# Varying an antibody Fv against a WYL domain protein

The target is a WYL domain-containing protein from Methanosarcinaceae.

Target sequence: MSLEIIKQAITNRNIIRFYYDDKQRIVEPYLIGNTSTGKQSLRAYQIGGYSNSKIPAWKIFTVMNMYDVVLTDDSFSRRPDYNPNDRGMMSILYRVE

Starting heavy chain (HC) and light chain (LC), each numbered sequentially: VH: QVQLVQSGAEVKKPGSSVKVSCKASGGSVSKLLISWVRQAPGQGLEWMGWINKSYDMTNYAQKFQGRVIITADESSNTAYMELNSLKSEDTAVYYCAKANLERLGGSPRRRYAELDIWGQGTMVTVSS VL: DIVLTQTPLSLPVSLGDQASISCRSSQSLLYSDGNNYLHWYLQKPGQSPKLLIYKASNRASGVPDRFSGSGSGTDFTLKISRVEAEDLGVYFCSQNFLYTAVTFGAGTKLELK

Here is the predicted structure of the unmutated complex.
Amino acid sequence: MSLEIIKQAITNRNIIRFYYDDKQRIVEPYLIGNTSTGKQSLRAYQIGGYSNSKIPAWKIFTVMNMYDVVLTDDSFSRRPDYNPNDRGMMSILYRVE
Amino acid sequence: QVQLVQSGAEVKKPGSSVKVSCKASGGSVSKLLISWVRQAPGQGLEWMGWINKSYDMTNYAQKFQGRVIITADESSNTAYMELNSLKSEDTAVYYCAKANLERLGGSPRRRYAELDIWGQGTMVTVSS
Amino acid sequence: DIVLTQTPLSLPVSLGDQASISCRSSQSLLYSDGNNYLHWYLQKPGQSPKLLIYKASNRASGVPDRFSGSGSGTDFTLKISRVEAEDLGVYFCSQNFLYTAVTFGAGTKLELK
């Protein structure tokens, strides 16, 4: 499942590519948590792929709706504007430390 | 080192499509990040998108989403840019260029940055 | 999208003059690795662009030392200490890092007075 790849990418700080709403996304994955609606979601910094709004930018993705997740060999550095205590999440399960 | 050789000039009618090729030598297209950049006569450079075939990744400039398809064929070692629904304002020289791959110390970490090798350009003219 | 603003758009010179071209970015191009991902290209008439300076200040292979780049964050400068005939053409700044979108400045035409 995609969750194990995403956890690996968070641990090792790897860029991932996946599809969401049938469009390719390229992100720096930072944090997995549960939203107020109970959806397990990824907080990520989107650096490429499709977006209706300007990128690069912080985004949230419902993990169940992510497919064809690919781990790249390309890594990212922790961004200074990253909030490890993400107020958009009711609980935090995994995160970049 | 890596060289990029593009297909020849094309004359097209409005509403048609063009597919420009960019053949790599001295390196595998599957290990390169290839950008496409165009330049209308007397104008500046406009990035259209890139492909990284290793991860089946593409990224398109928002202006061209829905009209451009960038692909690569490993067997011919060639990248392609297809632009659909051509208009007269699409008249331009179209370039392919590869991004330089940086490696950071002894780490497997990589960075793609400057466009260090460019093709010779392909003139595409769209006229009625 | 990151916007790059080049000034001037046209720079008339005499051979032997010093030349200076500015590029300003709408966002900082200084990344957490300490590098500024701002690059300079020269396009001579009828030719493809060629890389001159990468990551703000590093000369590409074969580029004479009369070319120098400087700046950090949002403000960058390309200098030519003594302009030669082969330096005439259009200079573009560009930002390009990893898998993000690429952008270019509008260009600066270096031409004889």

All structures and binding outcomes here are in silico predictions, based on a model's interface score rather than on measurement.

## 1. HC Tyr55 to Arg

Changing HC Tyr55 to Arg in CDR-H2 gives weaker predicted binding than the starting design, which remains the reference. The tyrosine packs on target Thr72 and forms hydrogen bonds with Arg17 and the Asp73 backbone. The variant has no reliable pose, but a flexible, charged chain is probably a poor substitute for that ring.

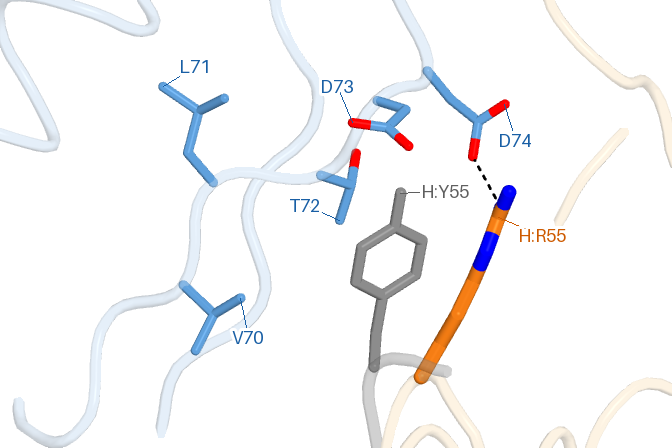
HC Tyr55 to Arg near target Thr72 and Asp73, with the old side chain gray, the new one orange and target residues blue. Here and below, any dashes link polar atoms that lie close in one sampled model; the discussion ignores those that don't recur across predictions.

## 2. HC Asp56 to Tyr, HC Arg109 to Leu

With HC Asp56 changed to Tyr and HC Arg109 to Leu, predicted binding is much weaker. In the reference, Asp56 hydrogen-bonds through its backbone to target Gln24, while Arg109 in CDR-H3 rests against target Ser75. The model cannot place this variant confidently, and either change could be responsible.

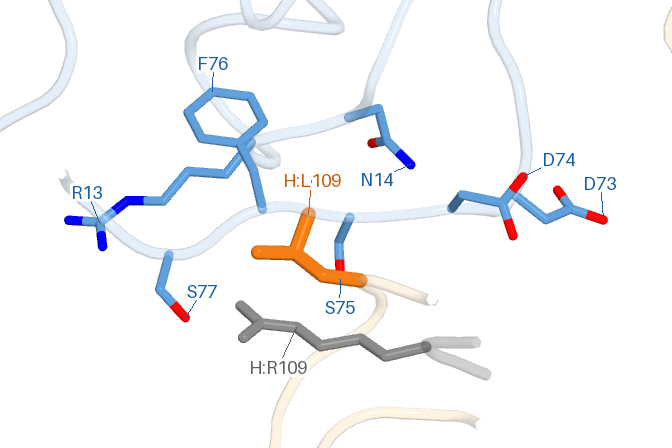
HC Arg109 to Leu near target Ser75, with the variant overlaid on the earlier pose.

## 3. HC Met57 to Asn, HC Thr58 to Asn, LC Leu98 to Tyr

This variant takes HC Met57 and Thr58 to Asn and LC Leu98 to Tyr, and is far inferior by the score. Met57 lies across target Arg17, Ile26 and Thr72, the Thr58 backbone bonds to Gln24, and Leu98 packs on Ile15. Losing two greasy side chains may be costly, though no dependable pose emerges to show it.

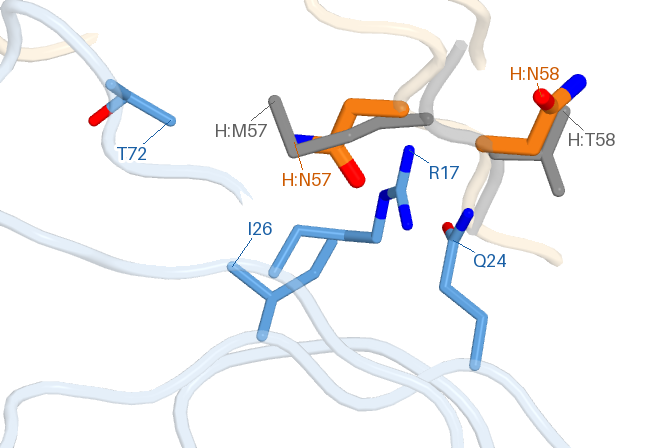
HC Met57 to Asn and Thr58 to Asn, overlaid on the earlier pose beside target Arg17, Gln24, Ile26 and Thr72.

## 4. HC Asn52 to Arg, LC Ser32 to Glu, LC Leu98 to His

Changing HC Asn52 to Arg, LC Ser32 to Glu and LC Leu98 to His is expected to enhance affinity, making this the new reference. Asn52 has no consistent partner, whereas arginine forms salt bridges with target Asp73 and Asp74. Glu32 trades serine's hydrogen bond to target Ser77 for packing there, a salt bridge with Arg13 and a bond to the Arg78 backbone. His98 gives up target Ile15 and hydrogen-bonds to Arg79.

These polar links seem to outweigh the packing that HC Trp50 and LC Tyr99 lose on target Ile26, but no single change can take the credit.

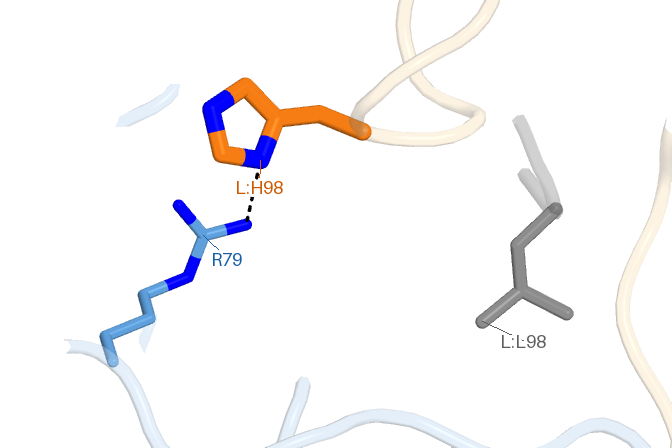
LC Leu98 to His beside target Arg79, with the old binder overlaid on the new pose.

## 5. HC Asn59 to Phe, HC Tyr112 to Arg

Predicted binding is weaker when HC Asn59 becomes Phe and HC Tyr112 becomes Arg. Asn59 only grazes target Ile47, Gly48 and Gly49, while Tyr112 both packs on and hydrogen-bonds to Asp74. Arginine might seem a natural partner for that aspartate, but the variant's pose is too uncertain to show any pairing.

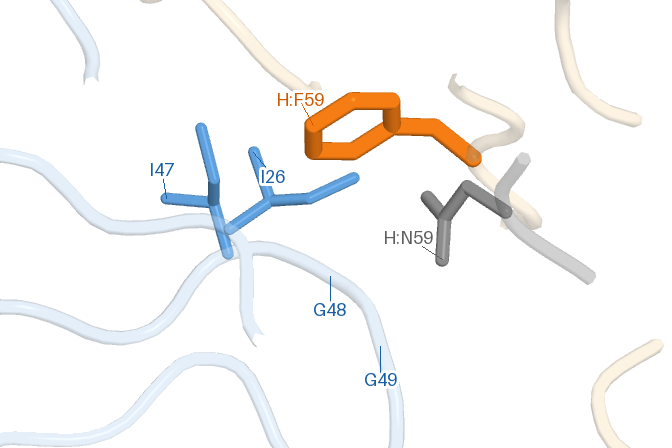
HC Asn59 to Phe near target Ile26, Ile47, Gly48 and Gly49.

## 6. LC Glu32 to Gly, LC Ala101 to Leu

Taking LC Glu32 to Gly and LC Ala101 to Leu is superior by the score, and both changes carry forward. Glycine gives up the links to target Arg13 and Arg78 and merely brushes Ser77. In CDR-L3, leucine reaches target Pro56, where alanine has no steady contact. The new hydrophobic packing may explain the gain, and the Glu32 salt bridge is evidently dispensable in this combination.

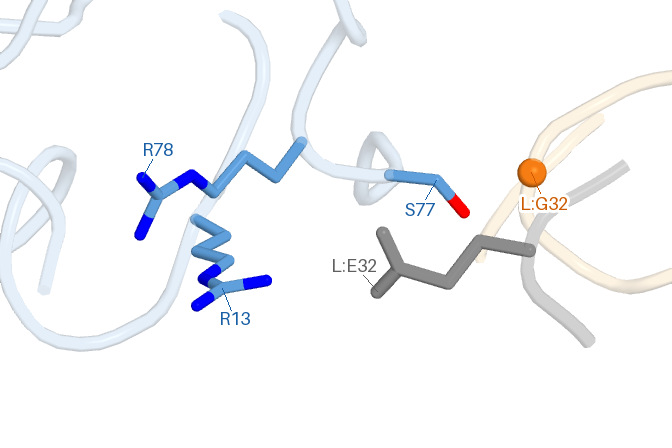
LC Glu32 to Gly beside target Arg13, Ser77 and Arg78.

## 7. HC Ser54 to Lys, HC Pro108 to Asp

With HC Ser54 changed to Lys and HC Pro108 to Asp, predicted binding is stronger, and the reference takes both. Unlike serine, lysine reaches target Asp73 and forms a salt bridge. Pro108 only skims that residue, and Asp108 has no stable contact. More positive charge facing the acidic loop is the likeliest reason, though the two changes are not tested apart.

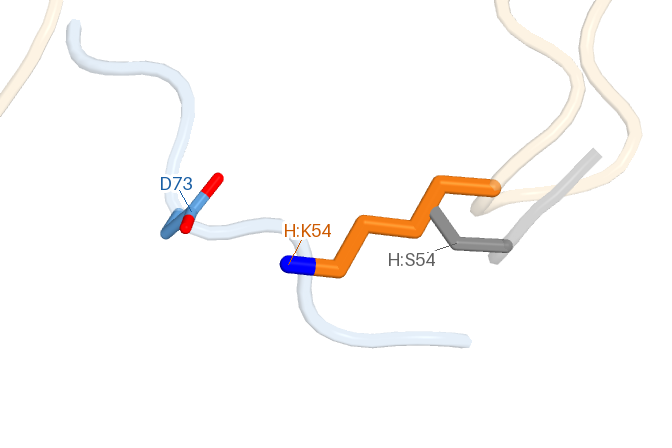
HC Ser54 to Lys beside target Asp73.

## 8. HC Met57 to Asn

On its own, HC Met57 to Asn is expected to reduce affinity. Asparagine still packs on target Arg17 and Ile26, and adds a hydrogen bond to Arg17, but no longer reaches Thr72. Methionine's longer, nonpolar chain appears to cover this patch better, despite small contact gains in the variant's CDR-H3.

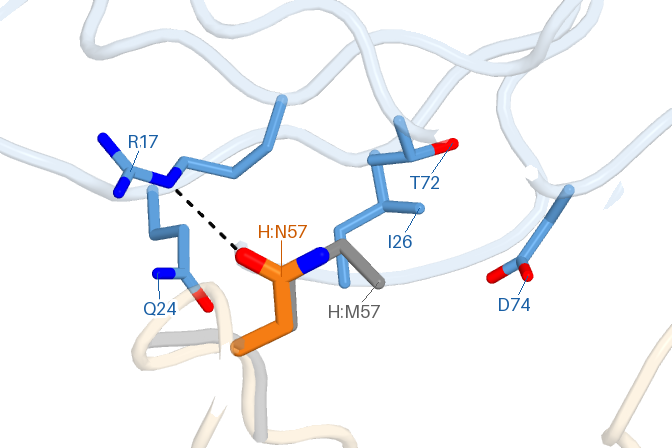
HC Met57 to Asn among target Arg17, Ile26 and Thr72.

## 9. HC Arg109 to Tyr

Replacing HC Arg109 with Tyr is inferior by the score. Arginine makes only glancing contact with target Asn12 and Ser75, whereas tyrosine packs on both and on Asn14. The contacts do not explain the loss: more packing is not automatically better.

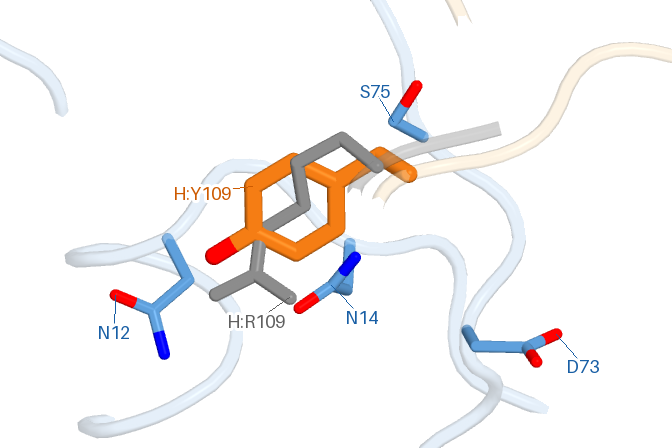
HC Arg109 to Tyr near target Asn12, Asn14 and Ser75.

## 10. HC Leu104 to Val, LC Phe97 to Asn

Changing HC Leu104 to Val and LC Phe97 to Asn leaves predicted binding about the same, so the reference stands. Old and new side chains alike sit at the fringe, near target Ser75 and Arg79 respectively. CDR-H3 gains hydrogen bonds to target Asn12, Asp73 and Ser75, while LC His98 loses Tyr45, Pro56 and Arg79. These shifts may cancel out.

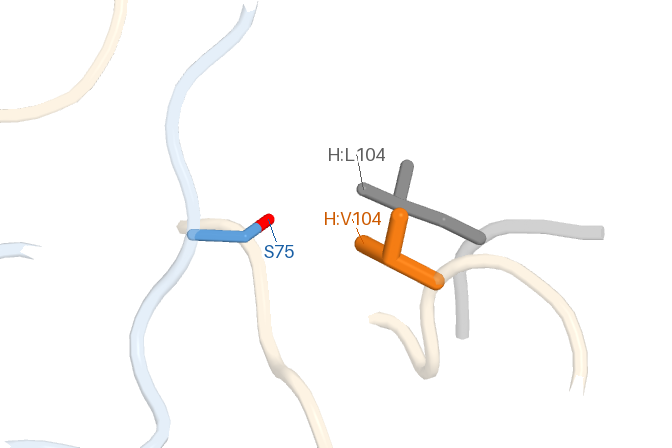
HC Leu104 to Val beside target Ser75.

## 11. LC His98 to Trp, LC Tyr99 to His, LC Thr100 to Trp

LC His98 to Trp, Tyr99 to His and Thr100 to Trp together are expected to reduce affinity sharply. Trp98 packs on target Arg79 but loses histidine's hydrogen bond to it, along with Tyr45 and Pro56. Tyr99 covers target Ile15, Ile47 and Asp74 and hydrogen-bonds to Asp74, whereas His99 only brushes Ser75.

Trp100 takes over that packing, from a position previously without steady contact, but not the hydrogen bond. Bulk alone seems unable to replace the original fit.

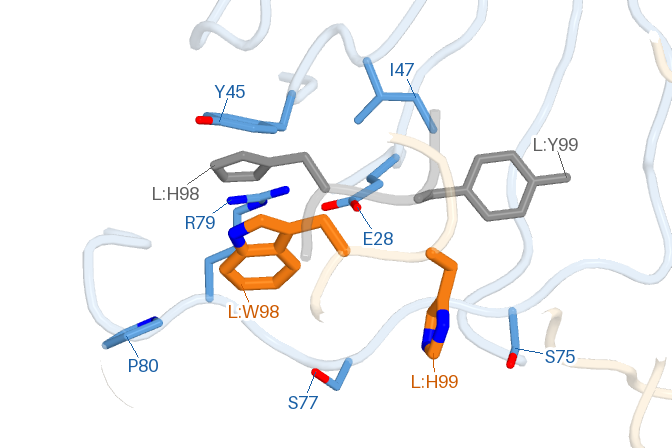
LC His98 to Trp and Tyr99 to His near target Tyr45, Ile47, Ser75 and Arg79.

## 12. LC His98 to Asn

Predicted binding is stronger with LC His98 changed to Asn, which becomes the reference. Asparagine keeps the hydrogen bond to target Arg79 and the packing on Pro56, but leaves Tyr45. A compact amide may supply that bond with less crowding. CDR-H3 also adjusts: HC Leu104 settles on target Ser75 and HC Arg109 bonds to the Asn12 backbone, while HC Arg110 loses one bond to Ser75.

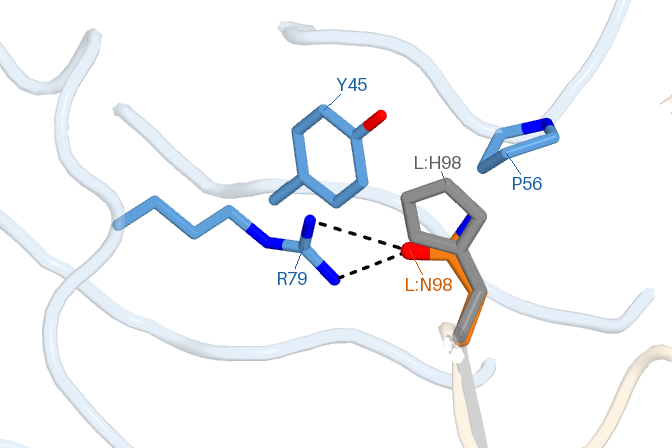
LC His98 to Asn among target Tyr45, Pro56 and Arg79.

## 13. HC Met57 to Ile

HC Met57 to Ile makes predicted binding much weaker. Like asparagine, isoleucine keeps target Arg17 and Ile26 but misses Thr72. Its neighbors suffer too, with HC Trp50 losing target Ile26 and HC Tyr55 losing Val70. Hydrophobicity is apparently not enough here, and methionine's unbranched reach seems to matter.

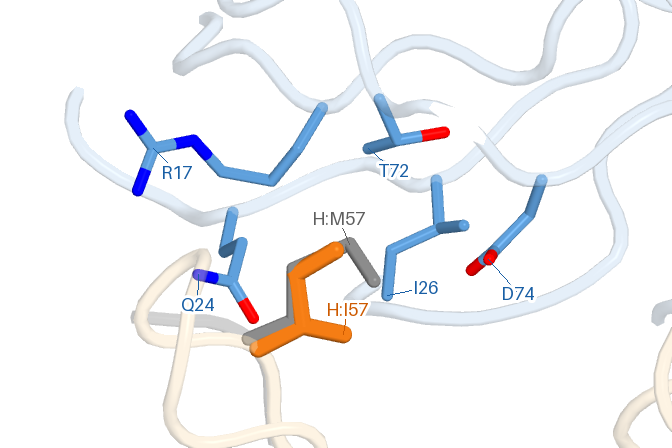
HC Met57 to Ile among target Arg17, Ile26 and Thr72.

## 14. HC Tyr112 to Leu

Swapping HC Tyr112 for Leu is inferior by the score. Tyrosine packs on target Asp74, while leucine finds no lasting contact, and HC Leu104 slips off Ser75. New contacts elsewhere with target Asp73 and Phe76 do not compensate, suggesting that the ring helps seat CDR-H3 on this loop.

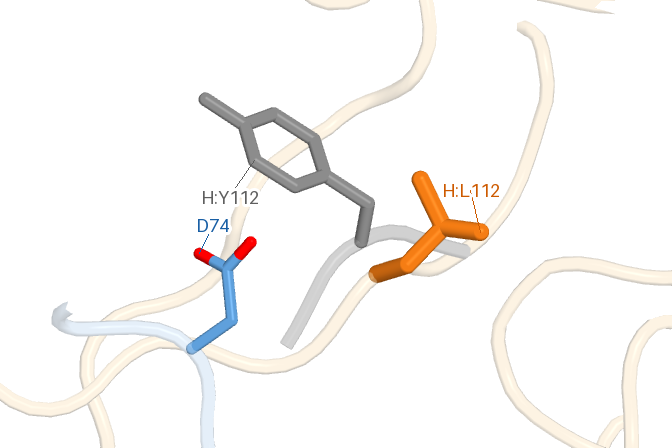
HC Tyr112 to Leu beside target Asp74.

## 15. HC Val29 to Ile, HC Lys31 to Asn, LC Asn98 to His

Changing HC Val29 to Ile, HC Lys31 to Asn and LC Asn98 to His is expected to reduce affinity. Neither CDR-H1 position steadily touches the target, before or after. His98 regains target Tyr45 and keeps Pro56 and Arg79. The result fits the preference for asparagine in variant 12, although indirect HC effects remain possible.

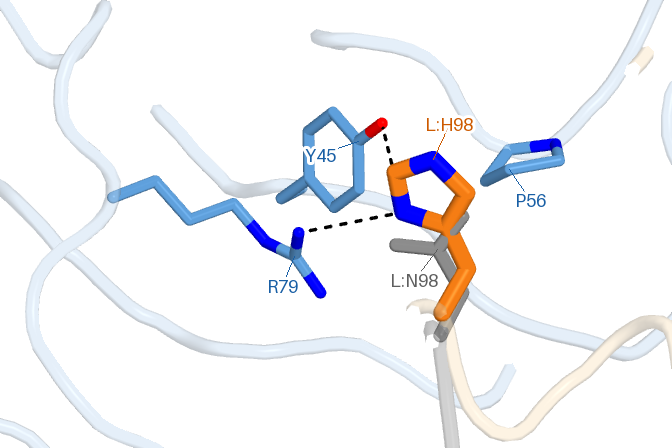
LC Asn98 to His among target Tyr45, Pro56 and Arg79.

## 16. HC Asp56 to Tyr, HC Arg110 to Phe, HC Tyr112 to Arg

With HC Asp56 changed to Tyr, Arg110 to Phe and Tyr112 to Arg, predicted binding is far weaker. Positions 56 and 110 keep their backbone bonds to target Gln24 and Ser75, but Arg112 loses tyrosine's contact with Asp74. That loss and the removal of Arg110's charge near the acidic loop may both contribute, and Tyr56 cannot be ruled out.

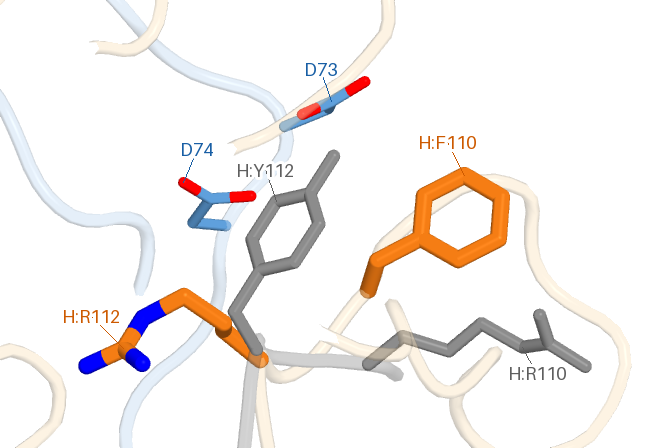
HC Arg110 to Phe and Tyr112 to Arg near target Asp73 and Asp74.

## What the predictions favor

The best design is variant 12, with a confidently modelled interface and far stronger predicted binding than the start. It carries HC Arg52, Lys54 and Asp108, and LC Gly32, Asn98 and Leu101.

Final sequences: VH: QVQLVQSGAEVKKPGSSVKVSCKASGGSVSKLLISWVRQAPGQGLEWMGWIRKKYDMTNYAQKFQGRVIITADESSNTAYMELNSLKSEDTAVYYCAKANLERLGGSDRRRYAELDIWGQGTMVTVSS VL: DIVLTQTPLSLPVSLGDQASISCRSSQSLLYGDGNNYLHWYLQKPGQSPKLLIYKASNRASGVPDRFSGSGSGTDFTLKISRVEAEDLGVYFCSQNFNYTLVTFGAGTKLELK

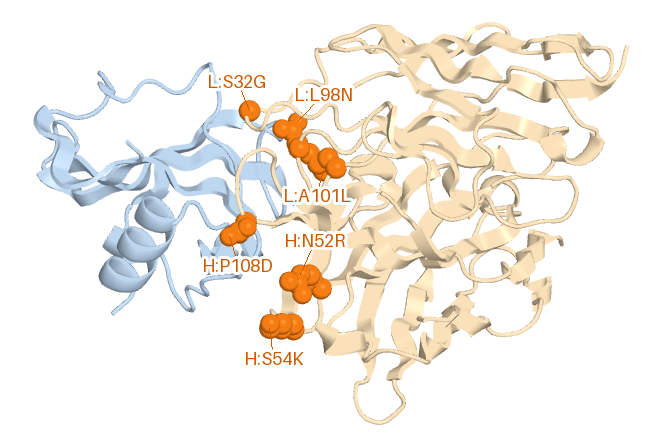
The final complex, with the target pale blue, the binder pale orange and side chains that differ from the start as orange spheres.

The predictions favor a binder that meets the target's Asp73–Asp74 loop with positive charges at HC 52 and 54, and with tyrosines at HC 55, HC 112 and LC 99. The target patch of Arg17, Ile26 and Thr72 prefers a long, flexible, nonpolar side chain, supplied by HC Met57. Backbone hydrogen bonds from HC 56 and 58 hold target Gln24, and another from HC 110 holds Ser75.

In CDR-L3, Tyr99 also covers target Ile15 and Ile47. A small polar residue at LC 98 suits target Arg79, and leucine at LC 101 appears to suit Pro56.

The changes to avoid are shorter or branched replacements for HC Met57, loss of the interface tyrosines, and aromatic bulk at HC 109 or across LC 98 and 100, though the evidence on those LC positions comes from combined changes.